# Minibinder substitutions against a PadR-family protein

The target is a bacterial protein containing a PadR transcription regulator N-terminal domain.

Target sequence: MPRLTRPTALVLLALARGLRHGFDVLDATGLESGTVYPILRRLEDAGLVRSHWEPVTESRDAGRPPRRYYELTGAGAEAVREARRRHPDAVEVFAPKGAPGGTPHPA

Starting minibinder: SERKIRRLVRKFKRKMPYVFGKYSDDELVRVLARVLKKLGAESIEVPEDDEEDEYGEVYVSFDENGNGYLDLYELAELLWRALKAQ

Predicted structure:
Amino acid sequence: MPRLTRPTALVLLALARGLRHGFDVLDATGLESGTVYPILRRLEDAGLVRSHWEPVTESRDAGRPPRRYYELTGAGAEAVREARRRHPDAVEVFAPKGAPGGTPHPA
Amino acid sequence: SERKIRRLVRKFKRKMPYVFGKYSDDELVRVLARVLKKLGAESIEVPEDDEEDEYGEVYVSFDENGNGYLDLYELAELLWRALKAQ
Repeated sequence: MPRLTRPTALVLLALARGLRHGFDVLDATGLESGTVYPILRRLEDAGLVRSHWEPVTESRDAGRPPRRYYELTGAGAEAVREARRRHPDAVEVFAPKGAPGGTPHPA
Repeated sequence: SERKIRRLVRKFKRKMPYVFGKYSDDELVRVLARVLKKLGAESIEVPEDDEEDEYGEVYVSFDENGNGYLDLYELAELLWRALKAQ
């Protein structure tokens, strides 16, 4: 089982929000790629995440390389709940815009 | 290490010419080297050619123990985004 560190919690929470590939996780968490990709690998090895490639025809039509998608497993969803408990500061990174905490809202 | 980077560039152009075919080898080598440096890549393992593998088995490792890696297509996405950003 991977340790539930703050970076690991951030990656899990990003996936729980529906982000599905490494670049979106990088953007959302602010972590370095050298941190995020090893975490994703360790989570997959532990059975908390699974992955698959988009079809090559879709990437070819878009003129970009194929993307690898990550999804939480049932065990991954349980780990997300624990991540929320252990790392409330990581939860704040993914708080909805305008949540209480000193950020102005549009009315 | 430049030799391995050139092997990767040739694999990228062979497997994904619709993305990388419009760039010179030298440009791709330069940008890929920058991407790998930003990743903190410790080693690059480029298997001898694999004729059937749609996704490749190239590995870029982030530490001596191989705890994290990227395969060819994950690295291709980072390279492509770096090319688009310049």

Every structure and outcome here is a prediction, and none rests on a binding measurement.

## Binder helix 4 and its neighbours

The first mutant of the binder is Met16→Val + Glu77→Gln, in a loop and helix 4 respectively. The starting design, our baseline, has no reliable pose from which to read their contacts. The pair is predicted to be tolerated, with no real change in rank, and is not kept. Val16 rests on target Pro65, while Gln77 lies against target Phe23, Pro65 and Arg67 and hydrogen-bonds to the backbone of Pro65 and Pro66. These contacts bring no evident gain.

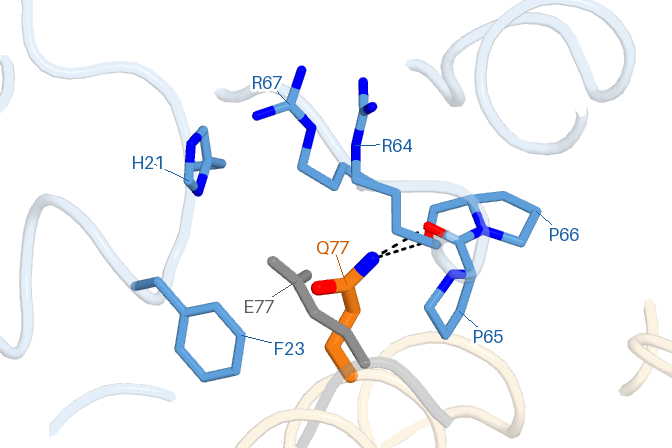
Glu77→Gln near target Phe23, Pro65, Pro66 and Arg67, with the old side chain gray, the new one orange and target residues blue. These views use one predicted model apiece and draw its polar contacts as dashes; the text follows the consensus of the predictions, so the two can differ.

Tyr18→Val + Glu77→Tyr alters helices 2 and 4 of the same baseline, again with no known contacts to start from. This mutant ranks lower and is dropped. Its placement is also uncertain, so contacts offer no explanation.

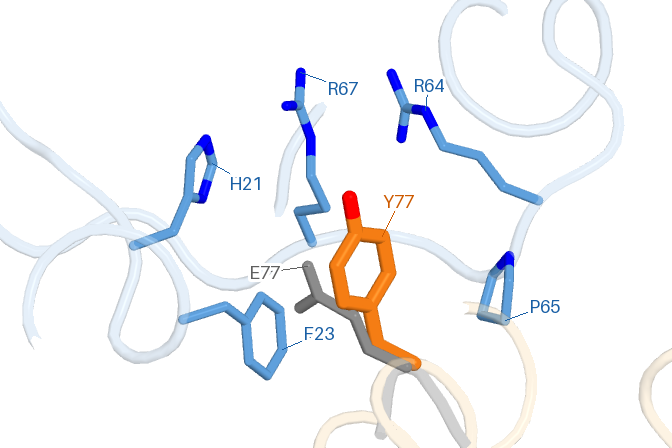
Glu77→Tyr with target His21, Phe23, Arg64, Pro65 and Arg67.

Asp71→Tyr + Leu78→His changes strand 3 and helix 4, where neither old residue has a defined partner. It ranks far higher and becomes the baseline. The binder now settles into a pose: Tyr71 packs against target Arg41, Trp53 and Arg68, and His78 touches target Phe23 and Tyr37, hydrogen-bonding to the latter. A tyrosine ring offers a broad face to tryptophan and arginine, and histidine combines a ring with polar atoms. Either substitution, or both, may anchor the pose.

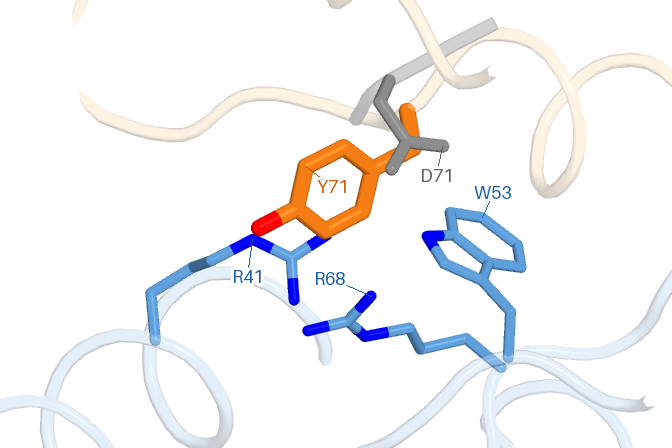
Asp71→Tyr with target Arg41, Trp53 and Arg68.

Glu77→Arg reverses the charge of a residue that now packs on target Arg67 and forms a salt bridge with it. The substitution is predicted to be damaging and is discarded. Arg77 touches target Pro65, Pro66 and Arg67 and hydrogen-bonds to the Pro65 backbone, but sits near the positive charges of target Arg64 and Arg67. Trading attraction for repulsion is the likely cost.

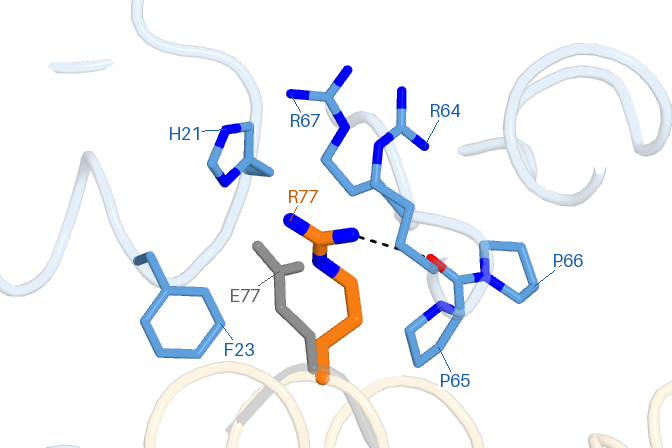
Glu77→Arg with target Arg64, Pro65, Pro66 and Arg67.

In Leu39→Phe + Arg81→Lys, the leucine of helix 3 has a backbone hydrogen bond to target Ser33, and the arginine of helix 4 lies on target Phe23, near the like-charged Arg67. The rank is about unchanged, so the baseline stays. Phe39 packs on Ser33, and Lys81 keeps the Phe23 contact without the close charge. Binder Glu77 shifts its packing from Arg67 to Phe23, and binder Phe62 leaves target Tyr37. Gains and losses may cancel.

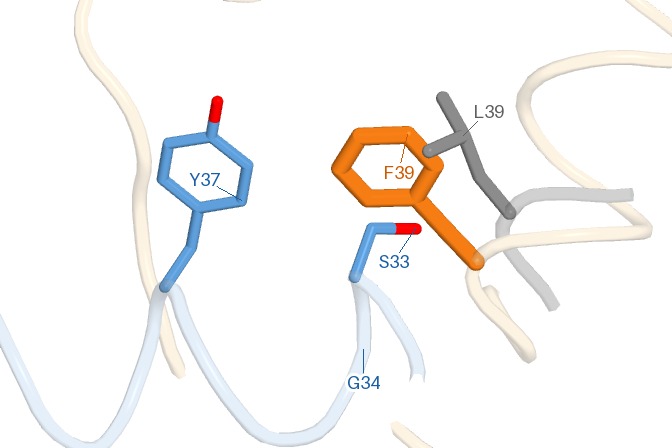
Leu39→Phe with target Ser33, Gly34 and Tyr37.

Tyr73→Trp + Arg81→Val replaces two helix 4 residues, the tyrosine touching target Trp53 and Pro66 and the arginine touching target Phe23. The baseline holds, as this mutant ranks lower. Trp73 retains only Trp53, Val81 still meets Phe23, and binder Glu77 again moves its packing to Phe23. Losing the Pro66 contact may matter, though the two substitutions cannot be separated.

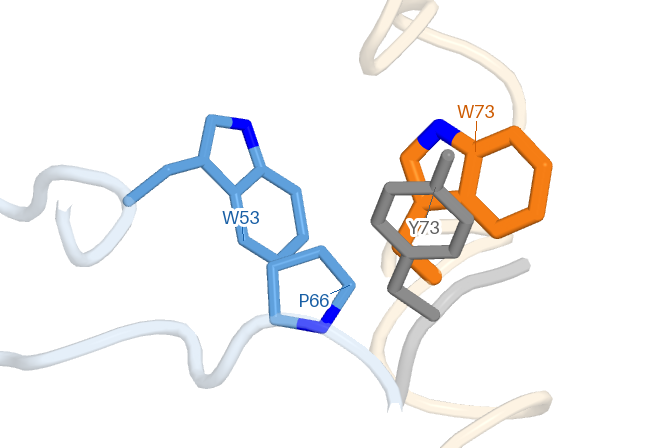
Tyr73→Trp with target Trp53 and Pro66.

Leu70→Trp + Arg81→Tyr puts rings in place of the strand 3 leucine, which rests on target Tyr37, and the arginine on target Phe23. Predicted to be damaging, the pair is set aside. Both contacts survive and Trp70 also reaches target Ser33, but binder Leu39 loses its hydrogen bond, Phe62 its packing on Tyr37, and Glu77 its packing on Arg67. The bulky tryptophan may crowd its neighbours, although Tyr81 could contribute.

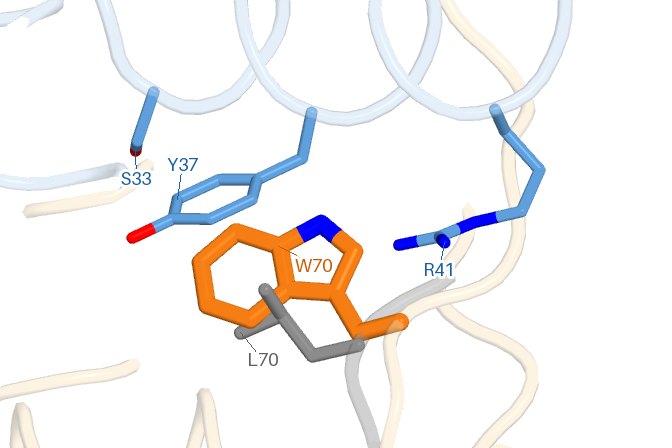
Leu70→Trp with target Ser33, Tyr37 and Arg41.

## Binder helix 2 and the strands

Tyr18→Leu removes a helix 2 ring that lies against target Arg60. It ranks lower and is not retained. Leu18 finds no lasting partner, which suggests that the reach and flat face of tyrosine are needed to engage the arginine.

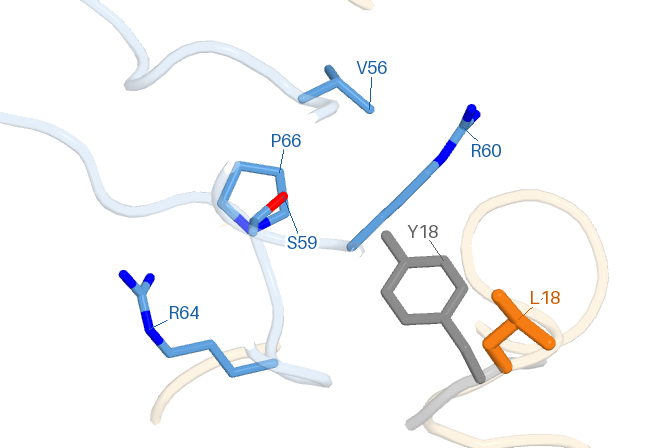
Tyr18→Leu with target Val56, Ser59, Arg60 and Arg64.

Val19→Gln + Leu70→His makes two nonpolar residues polar: the valine touches target Arg64 and Pro65, and the leucine target Tyr37. The combination is predicted to be damaging, leaving the baseline in place. Gln19 adds a hydrogen bond to the Arg64 backbone, His70 adds one to target Ser33, and binder Trp80 reaches target Gly63. However, binder Leu39, Phe62 and Tyr71 lose contacts with target Ser33, Tyr37 and Arg68, respectively. The new bonds may not repay the burial of polar groups and the disturbed packing.

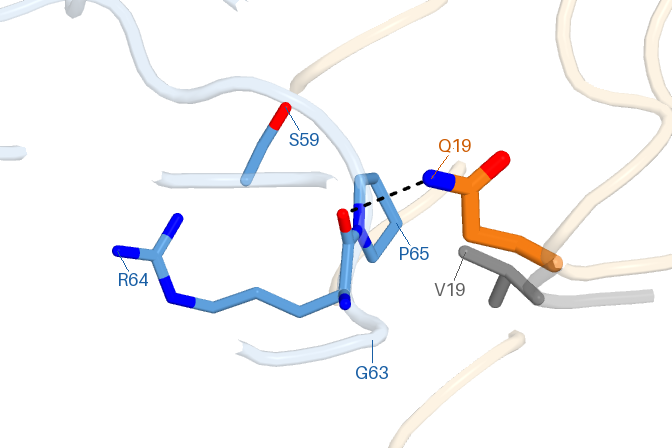
Val19→Gln with target Gly63, Arg64 and Pro65.

Leu39→Gln + Phe62→Trp involves the leucine whose backbone bonds to target Ser33 and a strand 2 ring spanning target Ser33, Gly34, Tyr37 and Pro38. The prediction is strongly advantageous, and this is the new baseline. Gln39 packs on Ser33, while Trp62 covers Ser33, Gly34 and Pro38 but not Tyr37. A broad indole could fit well over the surface that glycine leaves open, but the contacts do not explain so large a gain, and neither substitution is tested alone.

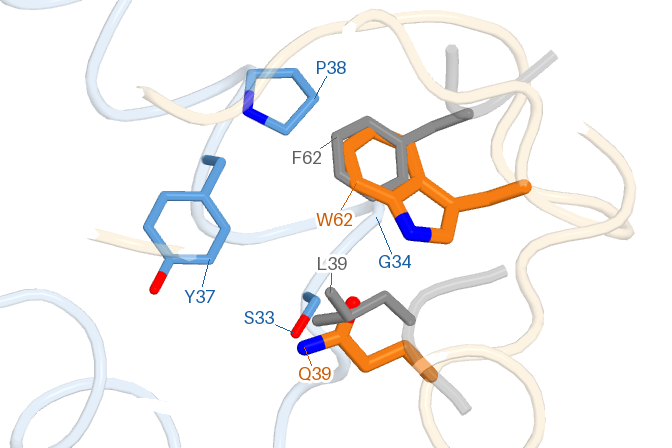
Leu39→Gln + Phe62→Trp with target Ser33, Gly34, Tyr37 and Pro38.

Tyr18→Ala + Tyr55→Trp changes the tyrosine on target Arg60 and a loop tyrosine on target Trp53. This mutant ranks far lower and is abandoned. Ala18 has no stable contact, Trp55 touches Trp53 and adds target Pro66, and binder Glu74 stops packing on target Arg68. As with Leu18, losing the ring on Arg60 probably hurts, and Trp55 may add to the cost.

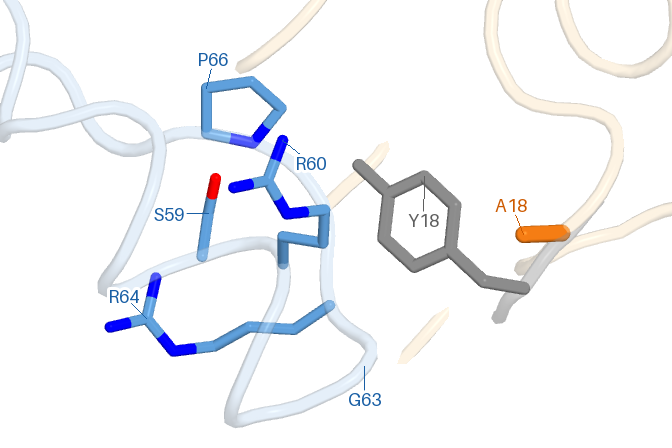
Tyr18→Ala with target Ser59, Arg60 and Arg64.

Leu70→Phe revisits the residue on target Tyr37, this time alone. It is predicted to be damaging, so leucine stays. Phe70 touches Tyr37 and target Ser33, and binder Gln39 gains a hydrogen bond to Ser33, but binder Glu74 loses its packing on target Arg68. All three rings tried here extend toward Ser33 and appear in lower-ranking mutants, suggesting a space better shaped for leucine.

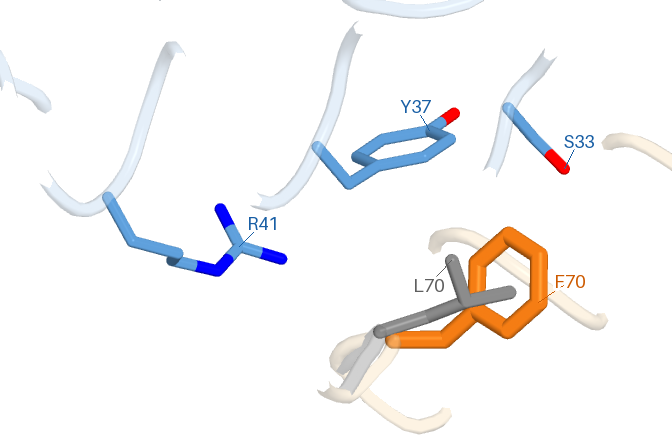
Leu70→Phe with target Ser33, Tyr37 and Arg41.

## Around target Pro65, Tyr37, Arg41 and Trp53

Met16→Phe swaps out the flexible loop residue that rests on target Pro65. The rank falls sharply, and methionine is kept. Phe16 sits on target Pro66 instead. Binder Tyr71 leaves target Trp53 and Arg68, binder Tyr73 trades Pro66 for Arg68, and binder Glu77 picks up target Phe23. The rigid ring seems to displace neighbouring contacts, whereas the smaller valine tried earlier stayed on Pro65.

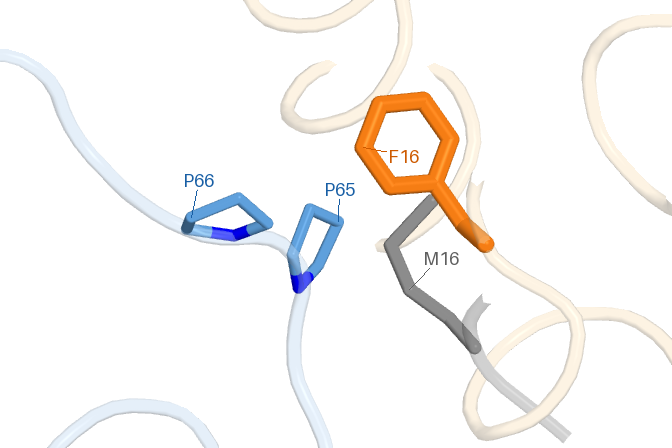
Met16→Phe with target Pro65 and Pro66.

His78→Trp enlarges the residue that packs on target Phe23 and hydrogen-bonds to target Tyr37. Predicted to be severely damaging, it is not carried forward. Trp78 touches Phe23, Ser33 and Tyr37 but lacks the hydrogen bond. Binder Gln39 exchanges packing on Ser33 for a hydrogen bond, and binder Glu77 stops packing on target Arg67. The site appears to favor a compact ring with a well-placed polar atom.

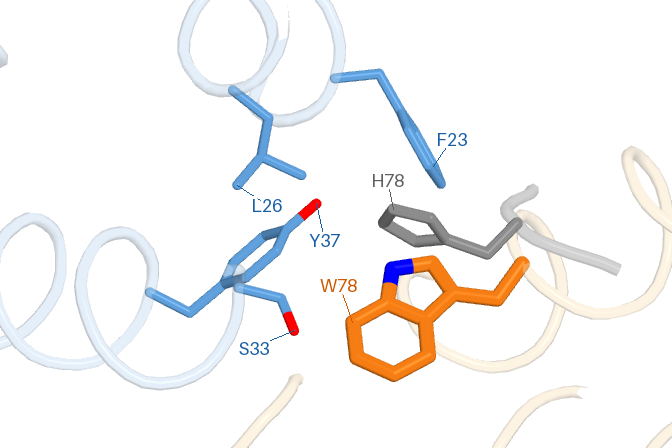
His78→Trp with target Phe23, Leu26, Ser33 and Tyr37.

Tyr69→Gln replaces a strand 3 residue that both packs against and hydrogen-bonds to target Arg41. The mutant ranks lower, and the baseline stands. Gln69 only grazes target Tyr37 and Arg41, binder Glu74 loses its salt bridge to Arg41, and binder Gln39 comes off target Ser33. The tyrosine may hold the arginine in position for the glutamate.

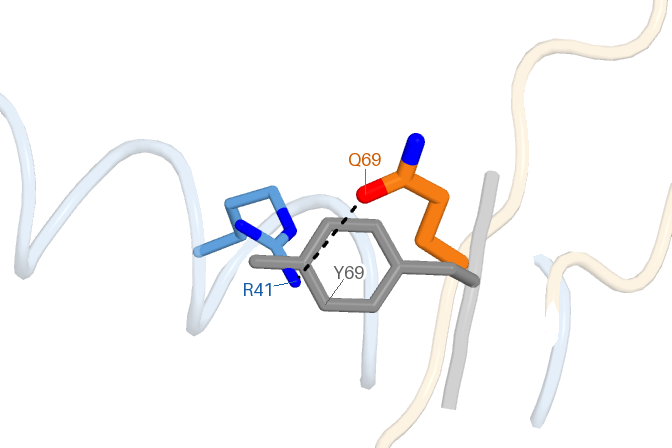
Tyr69→Gln with target Arg41.

Asn67→Pro alters a strand 3 residue with no persistent target contact. It is predicted to be advantageous and joins the baseline. Pro67 makes no steady contact either, so the interface does not explain the gain. Proline may stiffen the backbone leading into binder Tyr69, Leu70 and Tyr71.

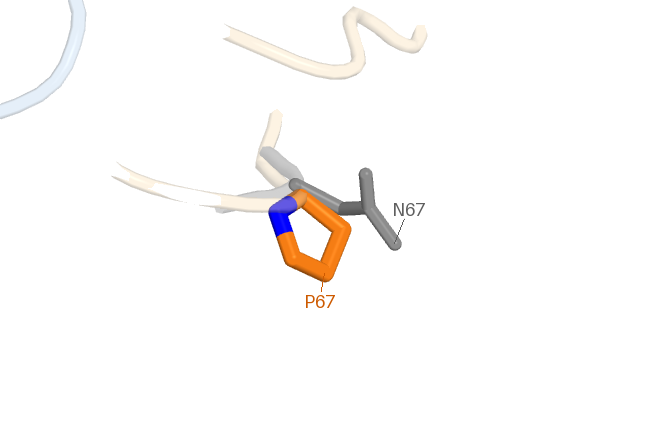
Asn67→Pro, with no target residue near enough to draw.

Tyr55→Ala + Ala76→Ile shrinks the loop residue on target Trp53 and enlarges the helix 4 residue on target Pro65. Ranking far lower, the mutant is dropped. It no longer has a dependable pose, so new contacts cannot be assigned. Lost aromatic packing, crowding at Pro65, or both could be responsible.

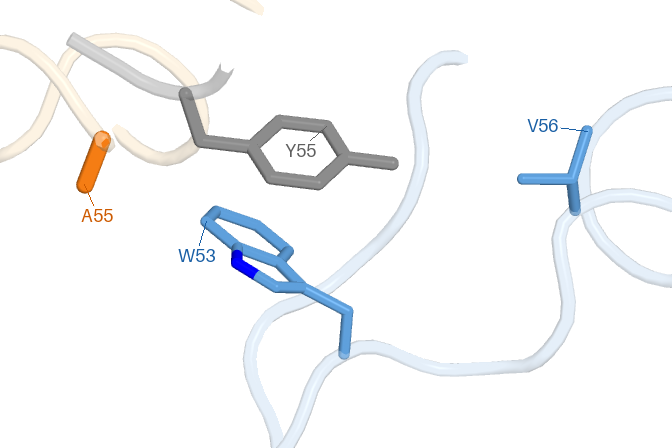
Tyr55→Ala with target Trp53 and Val56, the mutant superimposed on the baseline's pose.

## What the predictions favor

The best design carries Leu39→Gln + Phe62→Trp + Asn67→Pro + Asp71→Tyr + Leu78→His. It ranks far higher than the start and has a confidently predicted interface.

Final minibinder: SERKIRRLVRKFKRKMPYVFGKYSDDELVRVLARVLKKQGAESIEVPEDDEEDEYGEVYVSWDENGPGYLYLYELAEHLWRALKAQ

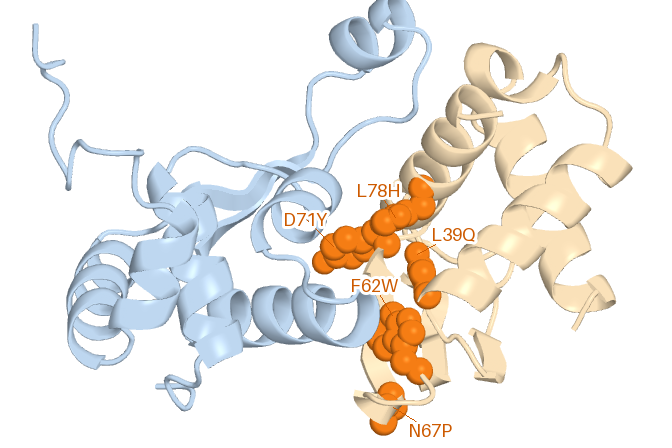
The final complex, with the target pale blue, the binder pale orange and side chains that differ from the start as orange spheres.

The predictions favor aromatic side chains against the target's arginines and Trp53. Binder Tyr18 meets Arg60, Tyr69 meets Arg41, and Tyr55, Tyr71 and Tyr73 gather around Trp53. Acidic residues complement this positive surface, with binder Glu74 bridging to target Arg41 and Glu77 to target Arg67.

Around target Phe23 and Tyr37, fit appears to matter more than size, favoring a hydrogen-bonding histidine at binder position 78 and leucine at 70. Binder Trp62 and Gln39, favored as a pair, cover the patch around target Ser33, while binder Asn65 hydrogen-bonds to target Glu32 and Thr35. Target Pro65 takes nonpolar packing from binder Met16, Val19, Phe20, Ala76 and Trp80. Away from direct contact, proline is preferred at binder position 67.

The models argue against a positive charge at binder position 77, rings at 16 or 70, tryptophan at 78, and removing the tyrosine rings at 18 or 69. An extra contact is a poor guide to predicted binding when it comes at the expense of established ones.